Designing a small helical binder for the flagellar chaperone FliS

FliS is a bacterial chaperone that holds flagellin, the filament protein of the flagellum, before its export. The target here is a FliS sequence, and the site of interest poses a mixed chemical problem. Its middle is greasy, with Leu73, Leu77, Leu80, Ile110 and Phe114, while acidic residues crowd around it: Glu18, Asp66, Glu69, Glu72, Asp112 and Glu116. A binder has to bury nonpolar surface and, within a few residues, answer a good deal of negative charge.

Target sequence: MKGIKTYKEHSVSVSSNEELVLRLFEKSIVSLWEAHGYLQAEDKRSAVHPMQLSRKIFSELLACLDHDEGGELTENLHGLYLWIIREISRSGFEGDADRLEKAIEVAQSIYDGFKEAFSPQEP

The starting binder is a 68-residue minibinder that meets this site with two helices. On helix 1, Ile6, Ile9, Val10, Tyr13 and Ala14 face the greasy middle, while Lys3, Lys7, Arg18, Lys20 and Arg21 pair with target acids. Helix 2 adds Phe34 and Phe37.

Starting binder: MNKKIIKLIVAFYALVSRLKRKGKLSEEKTKKYFKEFEKAYKKFKDGGDDEEVEKALEKLIEEFKSQN

Backbone model:
Amino acid sequence: MKGIKTYKEHSVSVSSNEELVLRLFEKSIVSLWEAHGYLQAEDKRSAVHPMQLSRKIFSELLACLDHDEGGELTENLHGLYLWIIREISRSGFEGDADRLEKAIEVAQSIYDGFKEAFSPQEP
Amino acid sequence: MNKKIIKLIVAFYALVSRLKRKGKLSEEKTKKYFKEFEKAYKKFKDGGDDEEVEKALEKLIEEFKSQN
Repeated sequence: MKGIKTYKEHSVSVSSNEELVLRLFEKSIVSLWEAHGYLQAEDKRSAVHPMQLSRKIFSELLACLDHDEGGELTENLHGLYLWIIREISRSGFEGDADRLEKAIEVAQSIYDGFKEAFSPQEP
Repeated sequence: MNKKIIKLIVAFYALVSRLKRKGKLSEEKTKKYFKEFEKAYKKFKDGGDDEEVEKALEKLIEEFKSQN
């Protein structure tokens, strides 16, 4: 039982930083779906605030990616975050809900990867 | 864009990065994992066979979890 408790303590320590990443993704994705709903209603003005919030969050996530030995993998993820930020901006400017939805799908896939990796490990 | 491949790429990045930060992964093993992963994601980036990339990534993740 002591080994299980020790593993939980390590998970909690790493989880505090990892939980922040997950919460940032979740908040951004929720805000993007709100913006998507506004764009579908042709209400670009109401979409501005949730889009700005999501872009700020992705800028924070981008800064967290700074990489030592990730190499091309880290660069690829960096490029995906930049692409999402640009697609958010462009969808808001053009009123293009479909463009925004595609960006949300990519953000969701990235989130699902982090969530799977940060799940408690058994065995 | 293949959502499963993106998910697998991110999951592997996060798993390896966690153990490196905790000092639980040797420099040699870290380089080996990233080198194998670079081959897989290069195929993804270049528009290669998605099914082949998925299989390669799933195998790398399974091997990583079994060894760590």

The structures and the binding outcomes described here are all computed from predicted interfaces; nothing has been measured. Each step makes one or two mutations in the running best, which is the best design so far, and compares the result with it.

The first step is Lys20Glu, near the end of helix 1. With this mutation in place, predicted binding falls by a large margin, and the starting design remains the running best. Lys20 lies against the target's Glu69 and forms a salt bridge with it. Glutamate reverses the charge, so the likely reason is that attraction to this acidic patch becomes repulsion. The model finds no reliable placement for the variant, so its new contacts cannot be read.

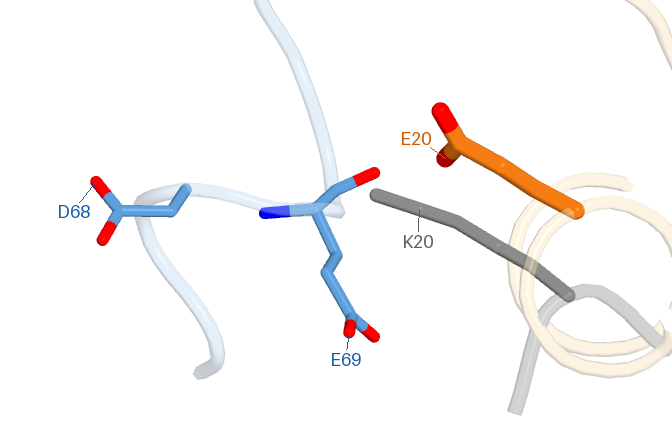
Lys20Glu, with the old side chain in gray, the new one in orange and the target's Asp68 and Glu69 in blue. Only one of the repeated predictions is pictured each time, with dashes for its possible hydrogen bonds; a bond that most other predictions lack is treated as absent in the text.

The next step is Ile6Phe, close to the start of helix 1. According to the prediction, the Ile6Phe variant binds the target far worse than the running best, which stays as it was. Ile6 sits against the target's Ser109 and Ile110. Phenylalanine is also nonpolar but larger, and the extra bulk may not fit here. That is only an inference, because the variant has no trustworthy pose to inspect.

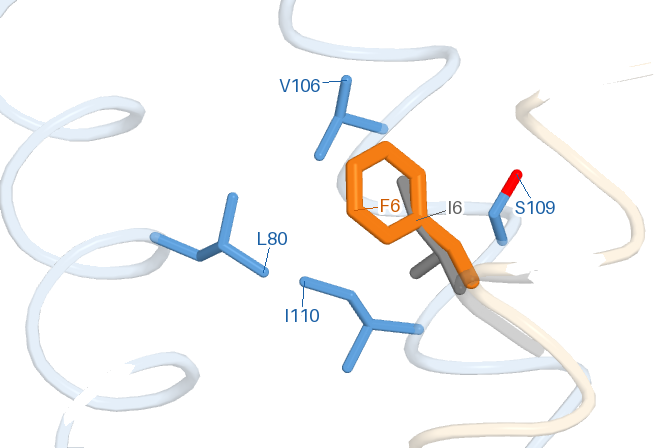
Ile6Phe, with the target's Leu80, Val106, Ser109 and Ile110.

Ala14Ile comes next, two turns further along helix 1. It was evaluated for its effect on predicted binding, and the call is strongly unfavorable; the running best is kept. Ala14 is a small side chain resting against the target's Phe114 and Phe118. Isoleucine is much bulkier, and a plausible reading is that the helix sits too close to these rings to admit it. Again the variant gives no dependable pose.

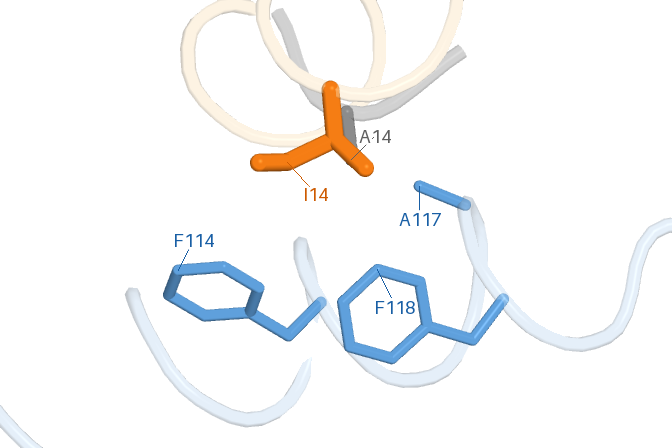
Ala14Ile, with the target's Phe114, Ala117 and Phe118.

The following step pairs two mutations on helix 1, Lys7Glu and Lys22Gly. With both introduced, the predicted affinity of the binder for the target falls, and the running best does not change. Lys7 contacts the target's Asp112 and forms a salt bridge with Glu116. Glu7 still touches Asp112 but now places a negative charge near both acids. Lys22 makes only slight contact with Val14, and Gly22 makes none that lasts. The charge clash at position 7 is the likelier cause, though the two mutations are not separated.

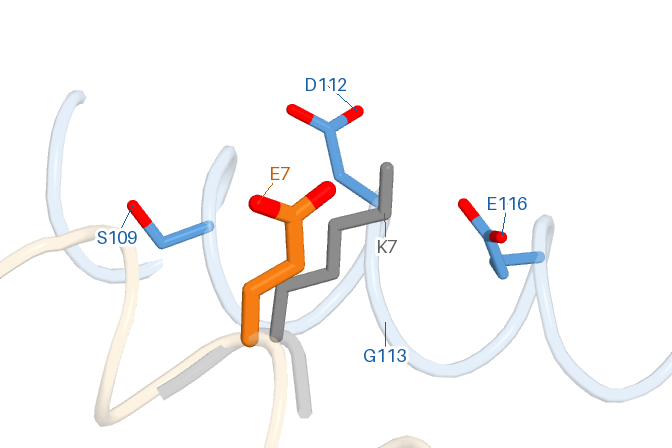
Lys7Glu, with the target's Ser109, Asp112, Gly113 and Glu116.

Position 14 returns with Ala14Leu. With leucine in place, predicted binding drops sharply, and the running best stands. The residue being replaced is the same small alanine beside the target's Phe114 and Phe118. Leucine carries its branch further from the backbone than isoleucine does, yet it fares no better in kind, which fits the idea that size itself is the difficulty. This variant too lacks a pose worth interpreting.

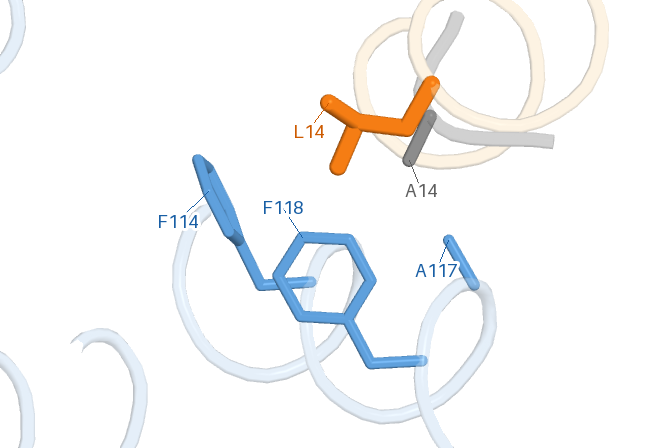
Ala14Leu, with the target's Phe114, Ala117 and Phe118.

Glu27Lys moves to the start of helix 2. According to the prediction, this variant binds the target better than the running best, and it becomes the new running best. Glu27 sits near the target's Glu69, negative facing negative. Lys27 rests against Glu69 instead, and the neighboring binder residues Thr30 and Lys31 also come into contact with it. Replacing a like charge with an opposite one is the simplest explanation.

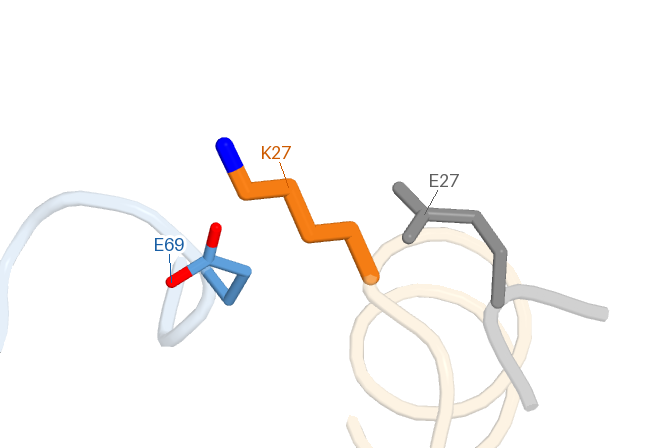
Glu27Lys, with the target's Glu69.

Val10Ser is a mutation in the middle of helix 1. It was evaluated for its effect on predicted binding, and the call is favorable, so the design with both Lys27 and Ser10 is now the running best. Val10 touches the target's Ile110, Gly113 and Phe114; Ser10 keeps Ile110 and Phe114 but loses Gly113. Elsewhere, a salt bridge between the binder's Lys42 and the target's Glu72 disappears. The contacts shrink while the prediction improves, so they do not explain the gain.

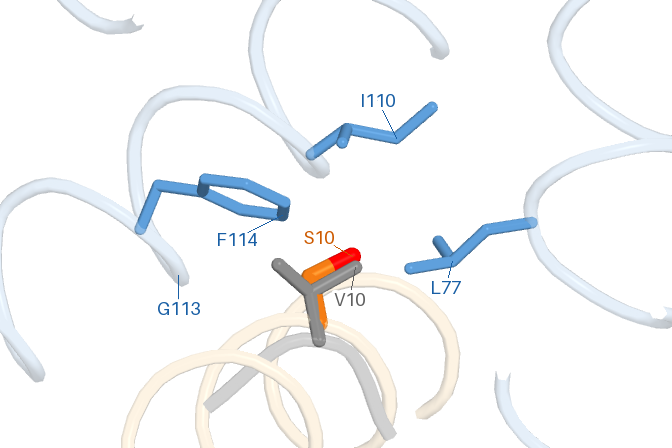
Val10Ser, with the target's Leu77, Ile110, Gly113 and Phe114.

Lys45Asn lies on helix 2. With asparagine introduced, the predicted affinity holds about steady, and the running best is retained. Lys45 forms a salt bridge with the target's Glu72, whereas Asn45 has no lasting contact with the target. The salt bridge therefore seems to contribute little in this model, perhaps because a charged pair at the surface gives up favorable contact with water when it forms.

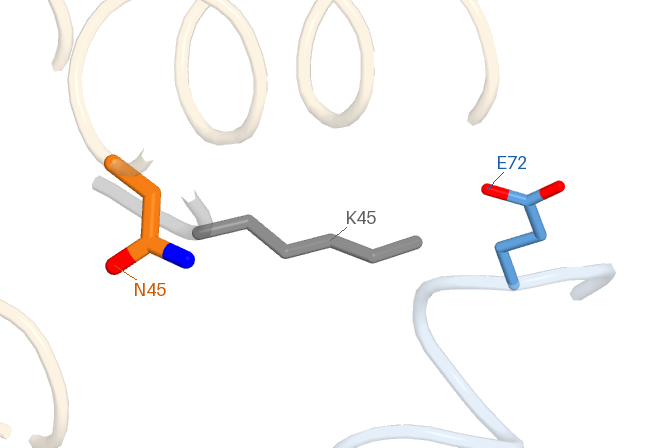
Lys45Asn, with the target's Glu72.

The next step combines Tyr13Gln and Lys22Met, both on helix 1. With the pair in place, predicted binding falls, and the running best holds its position. Tyr13 lies against the target's Leu65, Leu77 and Phe114 and hydrogen-bonds to the backbone of Asp66. Gln13 keeps only Leu77. Met22, for its part, gains a contact with Val14. The loss of the aromatic ring at position 13 probably outweighs that gain, but the two effects cannot be told apart here.

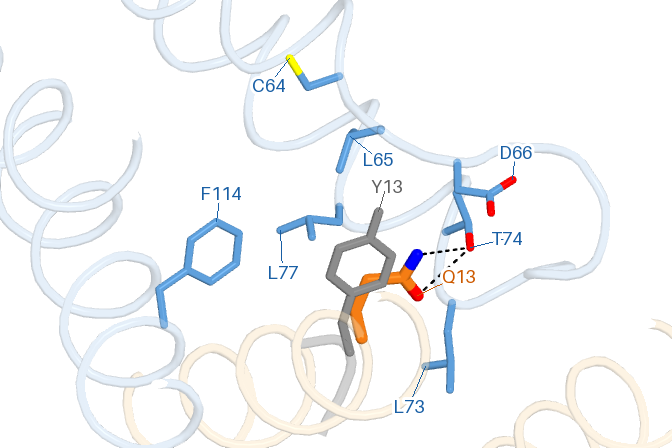
Tyr13Gln, with the target's Cys64, Leu65, Asp66, Leu73, Thr74, Leu77 and Phe114.

Ser10Phe revisits position 10. According to the prediction, the variant binds about as well as the running best, which is left unchanged. Phe10 reaches more of the target than Ser10 does, adding Leu77, Leu80 and Tyr81 to Ile110 and Phe114, and the Lys42 salt bridge with Glu72 returns. In exchange, the binder's Ile6 loses Leu80 and its Phe37 loses Leu73. A large ring may simply trade new contacts for old ones.

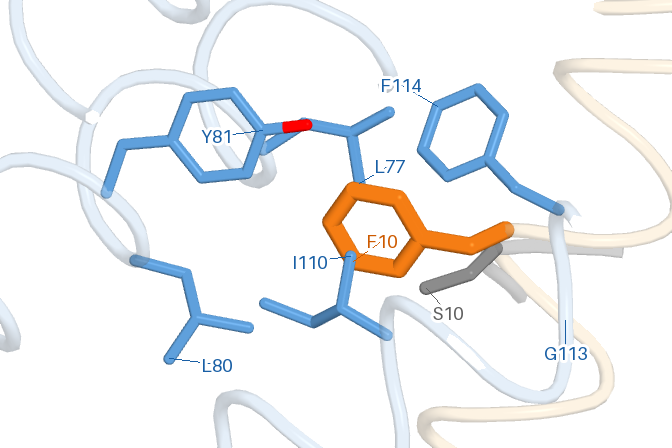
Ser10Phe, with the target's Leu77, Leu80, Tyr81, Ile110, Gly113 and Phe114.

Tyr13Ile tests position 13 alone. It was evaluated for its effect on predicted binding, and the call is unfavorable; the running best carries on. Ile13 touches the target's Leu73 and Leu77 but gives up Leu65, Phe114 and the hydrogen bond to the backbone of Asp66. Isoleucine is greasy enough for this pocket, but it has neither a ring nor a hydroxyl, and that is the probable cost.

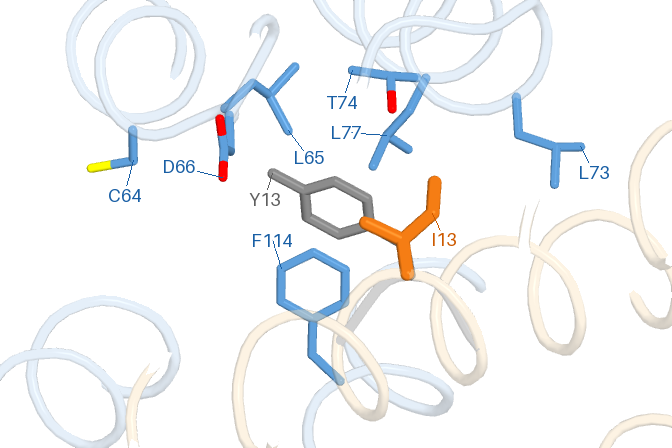
Tyr13Ile, with the target's Cys64, Leu65, Asp66, Leu73, Thr74, Leu77 and Phe114.

Ile9Thr sits one turn earlier on helix 1. With threonine introduced, the predicted affinity is roughly unchanged, and so is the running best. Ile9 rests against the target's Leu73, and Thr9 does the same. The two side chains have similar branched shapes, which may be why the more polar one is tolerated.

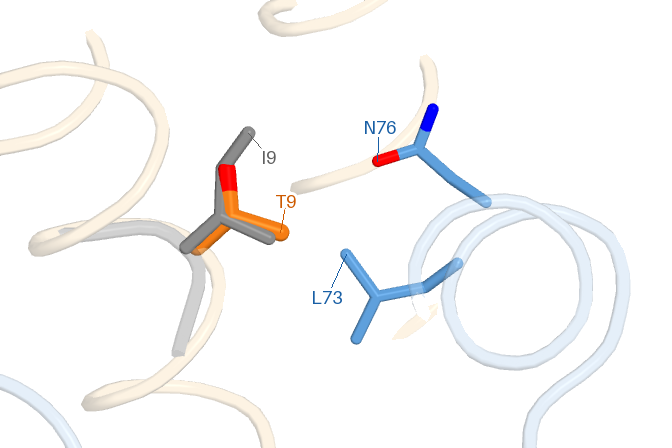
Ile9Thr, with the target's Leu73 and Asn76.

Phe37Leu turns to helix 2. With leucine in place, predicted binding falls a long way, and the running best survives. Phe37 packs against the target's Leu73. Leucine is nonpolar too, but it lacks the flat ring, which suggests that greasiness alone is not enough at this position. No credible pose emerges, so the contacts cannot test that idea.

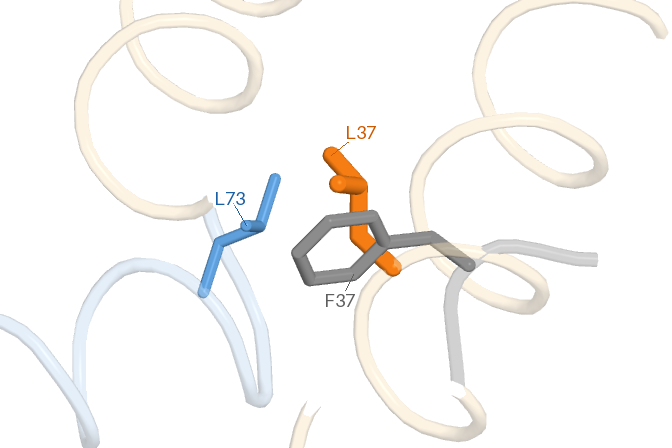
Phe37Leu, laid onto the earlier design's pose, with the target's Leu73.

Tyr13Lys is a further mutation at position 13. According to the prediction, this variant binds the target far worse than the running best, which remains in force. Here the ring that meets Leu65, Leu77 and Phe114 gives way to a flexible, charged chain. Burying a positive charge among nonpolar residues is costly, and that is the likely problem, though the model offers no firm pose to confirm it.

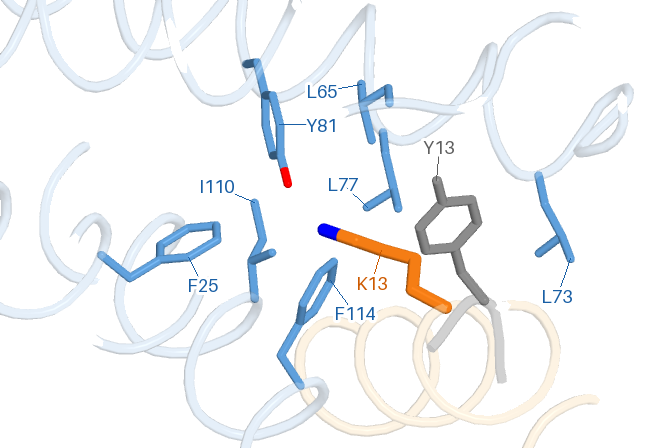
Tyr13Lys, laid onto the earlier design's pose, with the target's Phe25, Leu65, Leu73, Leu77, Tyr81, Ile110 and Phe114.

Phe37Val puts a smaller nonpolar side chain at position 37. It was evaluated for its effect on predicted binding, and the call is strongly unfavorable, leaving the running best as before. Val37 still touches the target's Leu73, but the binder's Ile6 loses its contact with Leu80. Valine offers less surface than phenylalanine and no ring, which probably weakens the packing.

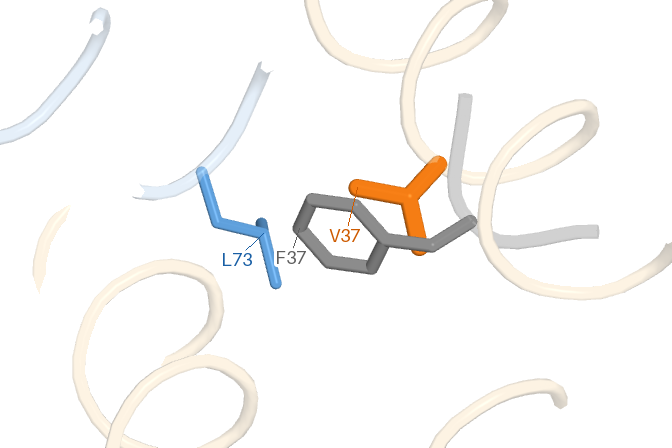
Phe37Val, with the target's Leu73.

The next step joins two neighbors on helix 2, Phe37Tyr and Glu38Ser. With both introduced, the predicted affinity rises by a large margin, and this design becomes the running best. Tyr37 keeps the contact with the target's Leu73, adds Glu72 and hydrogen-bonds to Asn76. Glu38 had pressed against Glu72 with a like charge; Ser38 hydrogen-bonds to it instead. Both changes look helpful, one adding polarity to a ring and the other removing a repulsion, but nothing here shows how much each contributes.

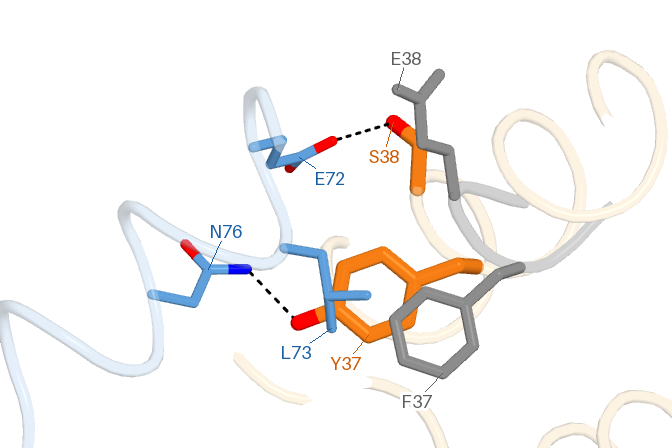
Phe37Tyr and Glu38Ser, with the target's Glu72, Leu73 and Asn76.

Ala11Leu on helix 1 and Tyr41Trp on helix 2 are tried together. With the pair in place, predicted binding stays about level, and the running best is not replaced. Ala11 touches the target's Gly113; Leu11 adds Glu116 and Ala117. Tyr41 rests against Asn76; Trp41 also reaches Glu72 and hydrogen-bonds to Asn76. The added contacts bring no predicted gain, and the contacts do not say why.

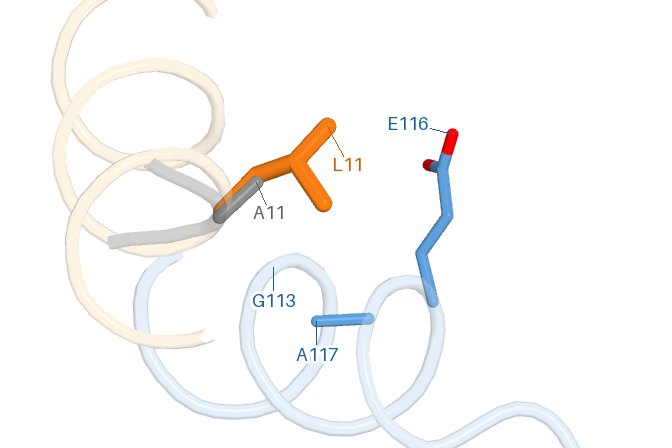
Ala11Leu, with the target's Gly113, Glu116 and Ala117.

Tyr41Thr changes position 41 alone. According to the prediction, the variant binds the target worse than the running best, which stays in place. Thr41 hydrogen-bonds to the target's Glu72 but loses the contact with Asn76. The binder's Val16 gains Leu73 while its Phe34 loses it. Threonine is much smaller than tyrosine, so the lost aromatic surface is a reasonable explanation.

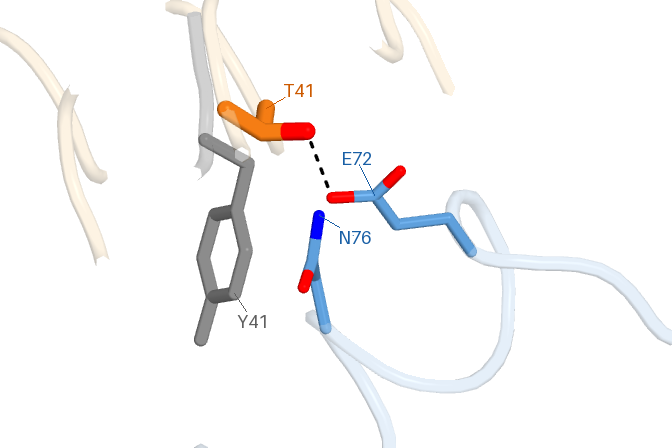
Tyr41Thr, with the target's Glu72 and Asn76.

That was the last step. The overall best is the design carrying Glu27Lys, Val10Ser, Phe37Tyr and Glu38Ser, and it is predicted to bind far better than the starting binder.

Final binder: MNKKIIKLISAFYALVSRLKRKGKLSKEKTKKYFKEYSKAYKKFKDGGDDEEVEKALEKLIEEFKSQN

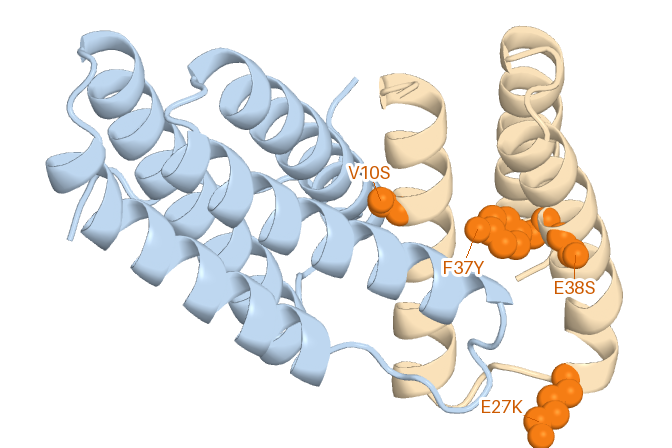
The whole final complex, with the target in pale blue, the binder in pale orange and the side chains that differ from the start as orange spheres.

What does this target want from a binder? The predictions favor an aromatic ring with a hydroxyl at position 13, where tyrosine meets Leu65, Leu77 and Phe114 and reaches the backbone of Asp66; isoleucine and lysine both do worse, as does glutamine in its paired test. They favor a ring at position 37 against Leu73, since leucine and valine both fail badly. Tyrosine does well there, though only tested alongside Ser38. A ring also suits position 41, where threonine is worse.

Facing the target's acids, the predictions favor lysine at positions 20 and 27, and probably at 7. Not every charged pair matters, however, as Lys45 can be lost at little cost. At position 38, an uncharged serine beside Glu72 looks preferable to glutamate, with the same doubt about shared credit.

Size matters as much as charge. Position 14 calls for a side chain as small as alanine, and position 6 for isoleucine rather than phenylalanine. Positions 9 and 10 are more forgiving: threonine matches isoleucine at 9, and at 10 serine is better than valine and about equal to phenylalanine. The things to avoid are negative charge near the acidic patches, bulk against Phe114 and Phe118, and the assumption that more contacts always mean stronger predicted binding.